# Tuning an antibody against FlgC

The target is the bacterial flagellar basal-body rod protein FlgC: MDFTSTLGISASGMDAQGQRLRIIAENLANQDTTGSTAGADPYRRKTISFQEAVDAEADDDENAANGVSVKEIGRDESDFQTRYDPSHPAADAKGYVKVSNVNTMVEVMDMREAERSYEANLNTMQITRSMLTRTLDLLK

The starting antibody Fv, numbered sequentially along each chain, is: VH: QVQLVQSGAEVKKPGASVKVSCKAFGYISPFQEIHWVRQAPGQGLEWVGWILLYFNVTNYAQKFQGRVTMTRDTSISTAYMELSRLRSDDTAVYYCARWSSFTPALDIWGQGTMVTVSS VL: DIQMTQSPSSVSASVGDRVTIACRASESNTRGLNWYQQRPGKAPQLLIYAASTLQSGVPSRFSGSGSGTDFTLTINSLQPEDFATYYCQQDGFLRATFGGGTKLEIK

This is the structural model for those sequences.
């Protein structure tokens, strides 16, 4: 694998994990966000999926040029839980408020994984850049 | 380089509460956890719980559920652990420590805060 | 919660000896296990993470091994500064669990 391909794969990996961390941050920041009117839905957990990126200009070596890109930002369709709070603006006629379907511990597990992957890609980029710099110095 | 600096020693009576602080110097990622671990004199390490520094997310050991509250002040990069209804067997050194996802472990520890509960 | 059983609880050894400390988890864990050294009167320090990876600055005489439920810490050629208590730790399901500790005393 050449240095240029390694830098491209690592950069797309960092962008992918950065977007994952942004989605996780939105979910965590909104885990207590309720609706604003009676019976209204609360914040719905966002999801993210990824796909293999294809280099449209050099589509003759897909394995060496392939990175990762965002396929979809979606929503978690699982049901909302409820709590009894009849004075709340989002309480339904029976006094129940829908609560977000963010599972906090699942988000934290995803966060740990995304951070680890981000740091791995960054380290690969730093090593590759160091090797390129040394090669260029030799050509001076 | 990151350092965790804790508040000074405390002496409390049974039934009181104590609040220990842990200030981070240097860069702390908004996604990093601060753990609290205590050690009674001559005893081993006991995990109390963790808090995400920049989010309102906590996770407590079952033994401390209902007596411990972890909070933070992100403007000064400080985590807090408050333990209520103190008993003599809460006498311990209380450490804060950073969880690093890249080095999946508690890689940086505060110096510890001695809390003595005596009648 | 995962229970961590650490053995022996204490060991006496001489400078230059090889010492092995065992840690057993009640449940299998694919993320590995961490080891900490605590010198008297000091905070714990990370020694080994992910079962076998040495933390930066840790001498090569320390090594870790194991997987699943059974893990070991080995100290080759024991030095006077290795007099300390050693703890294993696992954080399965986002909840840290420490072993009971092994006190290493130099004869």
């Amino acid at each position: 694998m050449d240095f240029t391909s390694t830098l491209g794969i690592s950069a797309s990996g960092m962008d992918a994990q950065g977007q994952r961390l942004r989605i996780i941050a939105e979910n965590l920041a909104n885990q207590d966000t309720t609706g604003s009117t009676a019976g209204a839905d609360p914040y719905r957990r966002k999801t993210i999926s990824f796909q293999e990126a294809v280099d449209a200009e050099a589509d003759d070596d897909e394995n060496a040029a392939n990175g990762v890109s965002v396929k979809e930002i979606g929503r978690d369709e699982s049901d909302f839980q409820t709590r009894y709070d009849p004075s709340h603006p989002a309480a339904d006629a029976k006094g129940y408020v829908k609560v977000s379907n963010v599972n906090t511990m699942v988000e934290v597990m995803d966060m740990r994984e995304a951070e680890r992957s981000y740091e791995a890609n960054l380290n690969t980029m730093q090593i590759t850049r160091s090797m390129l710099t040394r090669t260029l110095d030799l050509l001076k | 380089q990151v350092q965790l600096v804790q508040s000074g020693a405390e002496v409390k009576k049974p039934g009181a509460s104590v609040k220990v602080s842990c200030k981070a110097f240097g860069y702390i990622s908004p996604f990093q956890e601060i753990h609290w671990v205590r050690q009674a004199p001559g005893q081993g390490l006991e995990w109390v719980g963790w808090i995400l520094l920049y989010f309102n997310v906590t996770n407590y050991a079952q033994k401390f559920q209902g007596r411990v509250t972890m909070t933070r002040d992100t403007s000064i990069s400080t985590a807090y652990m408050e333990l209520s209804r103190l008993r003599s067997d809460d006498t311990a050194v209380y450490y804060c420590a950073r969880w690093s996802s890249f080095t999946p472990a508690l890689d940086i520890w505060g110096q510890g805060t001695m809390v003595t509960v005596s009648s | 919660d995962i229970q961590m059983t650490q053995s022996p609880s204490s060991v006496s050894a001489s400078v230059g000896d090889r010492v092995t400390i065992a840690c057993r988890a009640s449940e299998s864990n694919t993320r590995g296990l961490n080891w900490y050294q605590q010198r008297p009167g000091k905070a714990p320090q990370l020694l080994i993470y992910a079962a076998s990876t040495l933390q930066s600055g840790v001498p090569s005489r320390f090594s870790g091994s194991g997987s699943g439920t059974d893990f070991t810490l080995t100290i080759n050629s024991l030095q006077p500064e290795d007099f300390a208590t050693y703890y294993c730790q696992q954080d399965g399901f986002l909840r840290a669990t420490f072993g009971g500790g092994t006190k290493l005393e130099i004869k």

All structures and binding effects here are computed predictions that only experiments could confirm.

## The heavy-chain loops

What does heavy P30R do in CDR-H1? It is expected to give a stronger binder, and it becomes the current lead. Neither proline nor arginine holds a steady contact with FlgC, although heavy Glu33 now rests against target Met111. Removing the rigid proline may let the loop settle differently, but the contacts offer no direct explanation.

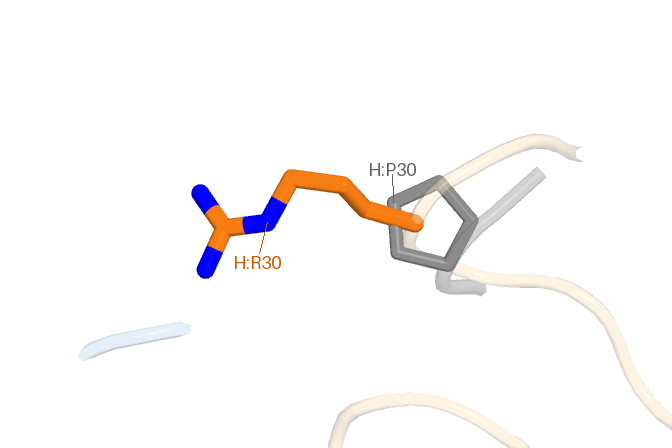
Heavy P30R is shown with the old side chain in gray and the new in orange, with no target residue (blue in other close-ups) near enough to draw. Only one of the repeated predictions is pictured each time, with dashes for its possible hydrogen bonds; a bond that most other predictions lack is treated as absent in the text.

How does heavy S100R fare in CDR-H3? A stronger binder is predicted, so this mutation is carried forward too. Serine has no regular partner, whereas the long, positive arginine forms a salt bridge with target Glu119, the likely source of the gain. Nearby, heavy Phe102 meets target Asn123, and heavy Ser101 gains contact with target Arg116 while losing its hydrogen bond to target Glu115.

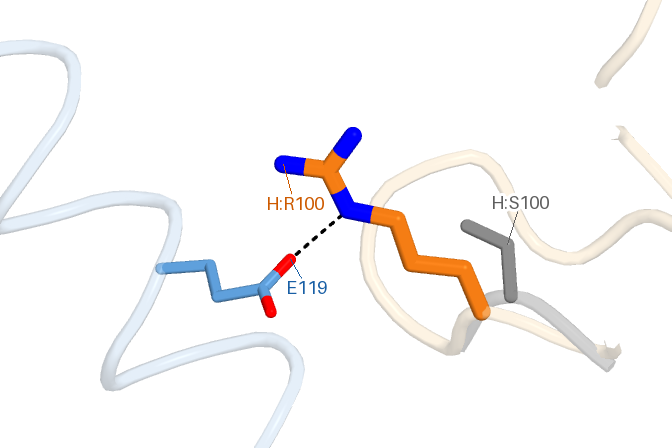
Heavy S100R is shown with target Glu119.

What happens with heavy R100S/S101T, two neighbors in that loop? The pair is expected to make a far weaker binder, and the current lead stays. Returning to serine removes the bridge to target Glu119. Heavy Thr101 lies against target Arg112 and hydrogen-bonds to target Glu115, but lacks serine's contact with target Arg116. The drop exceeds the previous step's gain, suggesting that the branched threonine adds a cost of its own.

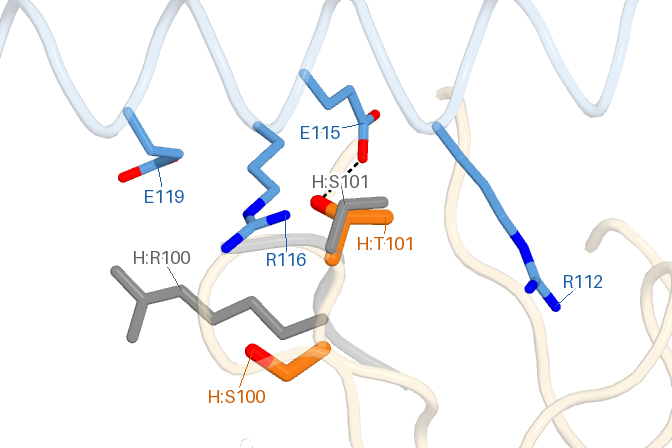
Heavy R100S/S101T appears with target Arg112, Glu115, Arg116 and Glu119.

And heavy W99F/P104G, also in CDR-H3? This variant is expected to be a stronger binder and takes over as the current lead. Heavy Phe99 sits against target Arg112 as tryptophan does, while neither residue at heavy position 104 makes a lasting contact. Heavy Ser101 recovers its hydrogen bond to target Glu115, though some packing on target Arg116 and Asn123 goes. A smaller ring or a more flexible backbone could improve the fit, and this step cannot separate the two.

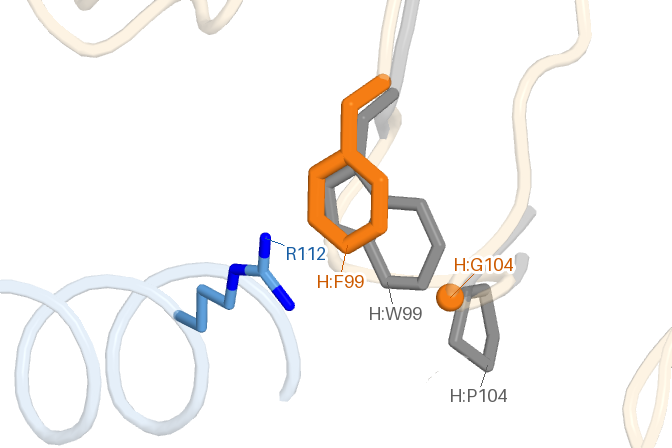
Heavy W99F/P104G is drawn with target Arg112.

Does heavy L52V, a shorter side chain in CDR-H2, matter? Predicted binding is about the same, so leucine stays. Both residues press against target Met111, which suggests that either hydrophobic shape can cover this methionine.

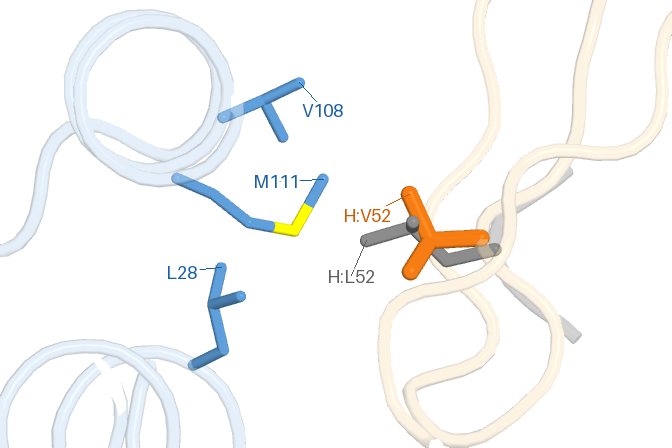
Heavy L52V is shown beside target Leu28, Val108 and Met111.

## The two CDR3 loops

What follows from light D91Y in CDR-L3? The result is expected to be a weaker binder and is set aside. Aspartate forms a salt bridge with target Arg112, which the neutral tyrosine only grazes. Light Phe93 picks up a contact with target Met109, but that apparently does not repay the lost charge pairing.

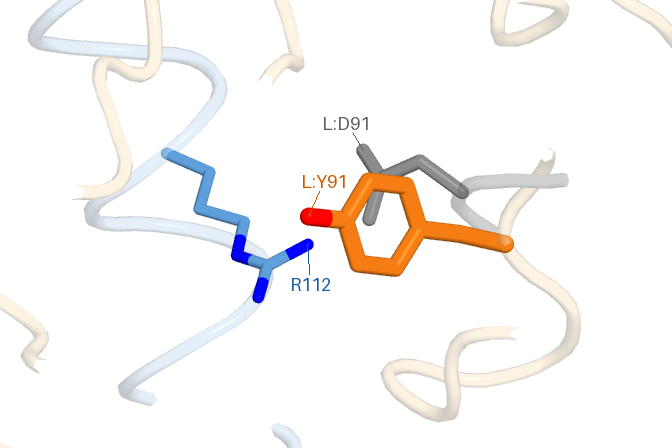
Light D91Y appears with target Arg112.

How about heavy R30Y/S101D, spanning CDR-H1 and CDR-H3? A far weaker binder is predicted, and neither mutation is kept. At heavy position 30, both residues merely brush target Ala25. Heavy Asp101 gains a backbone hydrogen bond to target Arg116, but replaces serine's hydrogen bond to target Glu115 with a close approach of two negative charges. That repulsion is the likeliest cause, although the mutations are not tested separately.

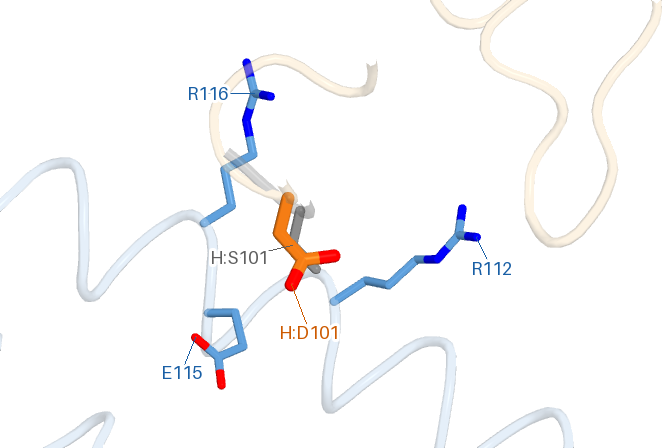
Heavy S101D is drawn among target Arg112, Glu115 and Arg116.

What does heavy F99P do to CDR-H3? It is expected to produce a much weaker binder, so phenylalanine remains. Proline loses the ring's contact with target Arg112, and heavy Ser101 also stops packing there, although heavy Trp50 now touches that arginine. An aromatic face suits arginine's flat, charged end. Proline offers no such surface and may also distort the loop.

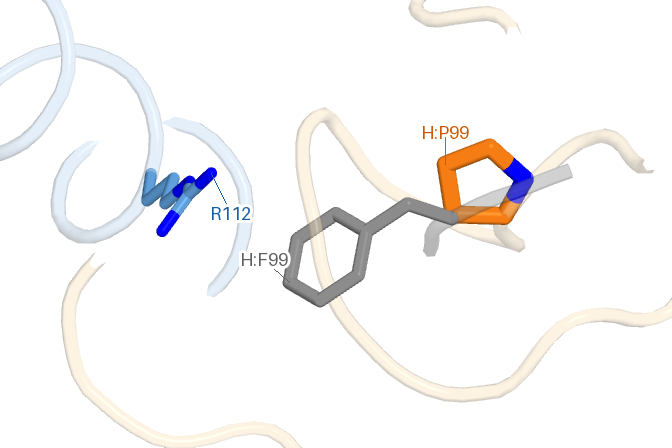
Heavy F99P is shown with target Arg112.

And heavy F99Y at the same spot? This variant is expected to bind about as well as the current lead, which stays. Tyrosine preserves the contact with target Arg112 and adds a hydrogen bond to it. The ring seems to be what counts, perhaps because the hydroxyl must give up bonds to water to make the new one.

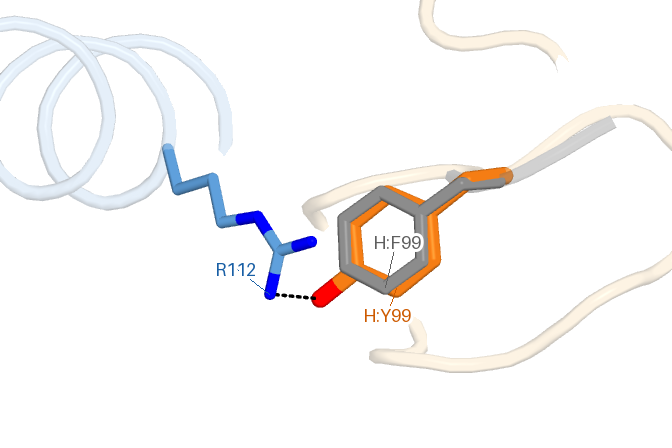
Heavy F99Y appears next to target Arg112.

## The CDR1 and CDR2 loops

What is the effect of light R31N in CDR-L1? Little change in binding is predicted, and arginine is retained. Light Arg31 forms a salt bridge with target Glu113 but also sits near the positive target Arg116. Asparagine engages neither, so losing an attraction and a repulsion together may roughly cancel out.

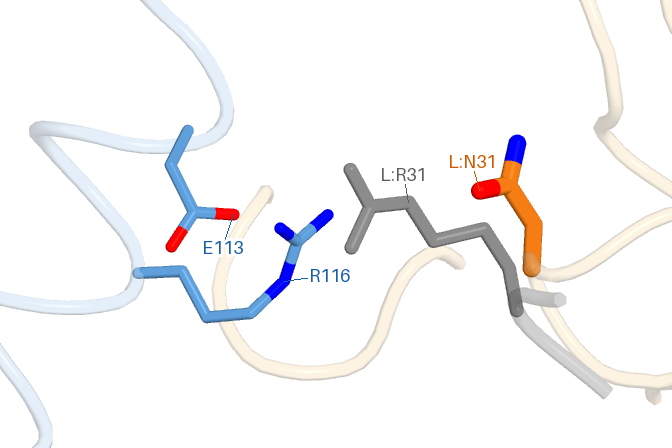
Light R31N is drawn with target Glu113 and Arg116.

Does light N29D, adding a negative charge to that loop, make a difference? The expected binding strength is essentially unchanged, and the mutation is not adopted. Neither side chain has a steady partner on FlgC, so the charge probably lies too far away to matter.

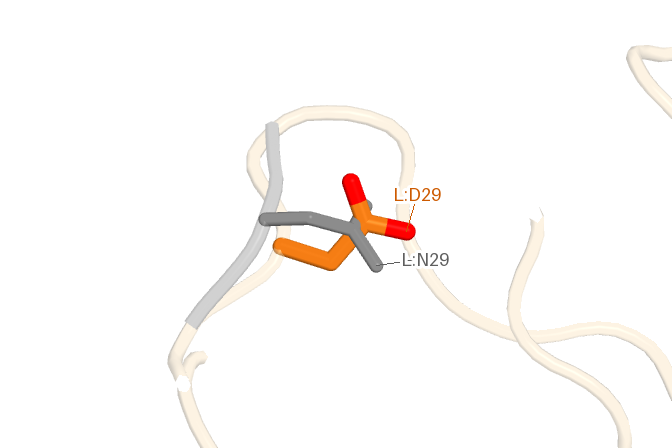
Light N29D is shown without target residues, as none is close enough to draw.

How does heavy E33Y play out in CDR-H1? It is expected to be a far weaker binder, leaving the current lead in place. Glutamate touches target Met111 and forms a salt bridge with target Arg112. Tyrosine lies against target Ala25 and Met111, but the bridge is gone and the antibody docks differently. As with light Asp91, an aromatic ring appears to be a poor substitute for an acid paired with this arginine.

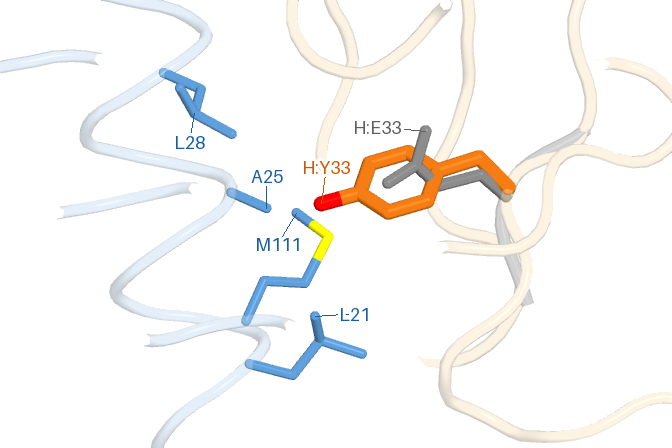
Heavy E33Y is shown with target Leu21, Ala25, Leu28 and Met111, with the old binder laid onto the new pose.

What about heavy N56I/light R31Y, in CDR-H2 and CDR-L1? Together they leave predicted binding about level, and neither is carried forward. Asparagine and isoleucine alike only skim target Gln31. Light Tyr31 gives up both the bridge to target Glu113 and the like-charge encounter with target Arg116, making just glancing contact with target Arg112 and Arg116. This fits the balance suggested by light R31N.

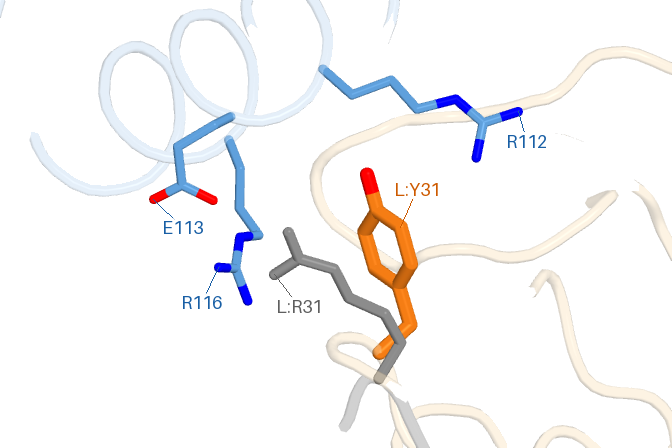
Light R31Y appears with target Arg112, Glu113 and Arg116.

## The aromatic residues of CDR-H2 and CDR-H3

What comes of heavy F55K in CDR-H2? A weaker binder is expected, so phenylalanine keeps its place. Its ring covers target Ala25 and Leu28. Lysine still lies along Leu28 and hydrogen-bonds to its backbone, but leaves Ala25, where heavy Tyr54 gains contact and heavy Phe31 loses it. This nonpolar patch seems better served by a broad hydrophobic ring than by a flexible, charged chain.

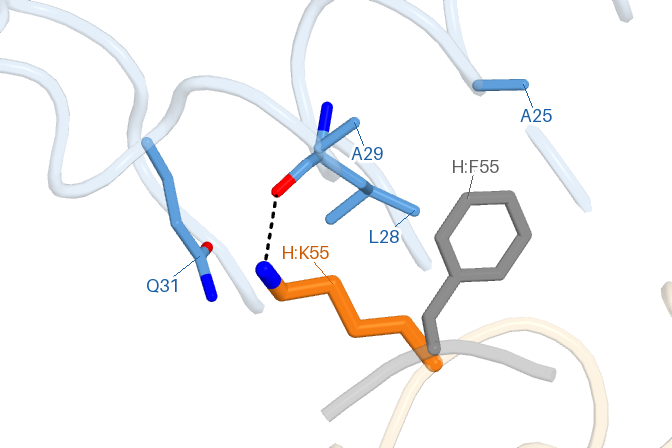
Heavy F55K is drawn with target Ala25, Leu28, Ala29 and Gln31.

How does heavy W50D/F99W fare across CDR-H2 and CDR-H3? It is expected to be a much weaker binder and is dropped. In the current lead, heavy Trp50 covers target Met105 and Val108, and heavy Phe99 meets target Arg112. The variant cannot be placed reliably on FlgC, so its contacts are unknown. Since earlier designs accommodate heavy Trp99, suspicion falls mainly on putting a small acid against a hydrophobic surface.

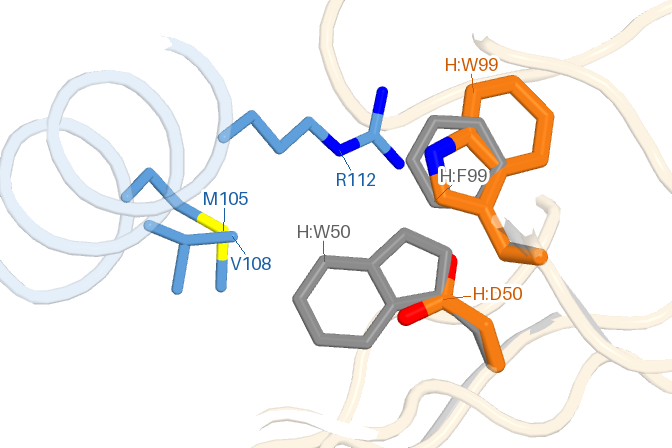
Heavy W50D/F99W is laid onto the earlier design's pose, beside target Met105, Val108 and Arg112.

What does heavy R30A/F99E do in CDR-H1 and CDR-H3? The prediction is a far weaker binder, and the current lead stands. The mutations remove an arginine that only brushes target Ala25 and the ring that rests on target Arg112. Glutamate could in principle pair with Arg112, but no dependable bound structure emerges to show it. Losing the ring is a plausible cause, in line with heavy F99P, though the alanine may contribute.

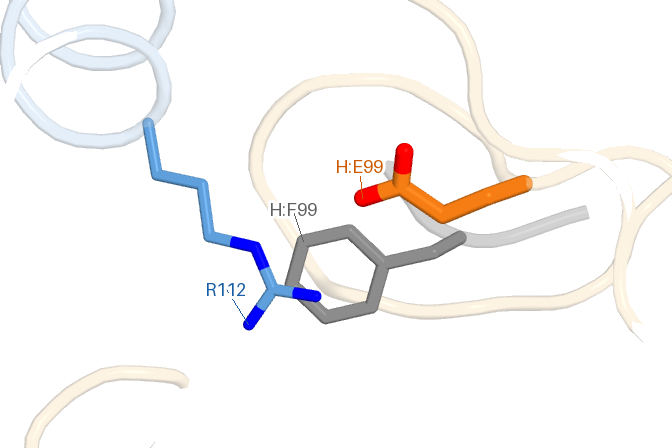
Heavy F99E is shown with target Arg112.

## What FlgC wants from a binder

The best design overall carries heavy P30R/W99F/S100R/P104G with an unchanged light chain, and it is expected to be a far stronger binder than the start.

Its sequence is: VH: QVQLVQSGAEVKKPGASVKVSCKAFGYISRFQEIHWVRQAPGQGLEWVGWILLYFNVTNYAQKFQGRVTMTRDTSISTAYMELSRLRSDDTAVYYCARFRSFTGALDIWGQGTMVTVSS VL: DIQMTQSPSSVSASVGDRVTIACRASESNTRGLNWYQQRPGKAPQLLIYAASTLQSGVPSRFSGSGSGTDFTLTINSLQPEDFATYYCQQDGFLRATFGGGTKLEIK

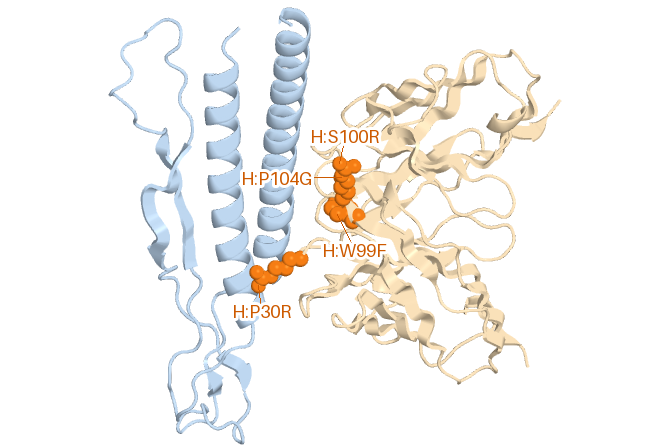
The whole final complex shows the target in pale blue and the binder in pale orange, with side chains that differ from the start as orange spheres.

The predictions favor surrounding target Arg112 with two acids, heavy Glu33 and light Asp91, plus an aromatic ring at heavy position 99, where phenylalanine and tyrosine do about equally well. Along the same helix, they favor heavy Arg100 opposite target Glu119 and a small, neutral hydrogen-bond donor, heavy Ser101, beside target Glu115.

The nonpolar surface is modelled with hydrophobic cover: heavy Trp50 and light Leu94 over target Met105 and Val108, heavy Phe55 over target Ala25 and Leu28, and heavy Phe31 with leucine or valine at heavy position 52 against target Met111. Light positions 29 and 31 and heavy position 56 appear tolerant of the mutations tried. Heavy Arg30 and Gly104 belong to the favored design without forming steady contacts.

The predictions argue against trading either acidic partner of target Arg112 for tyrosine, removing the ring at heavy position 99, placing an acid beside target Glu115, or swapping heavy Trp50 or Phe55 for a charged residue.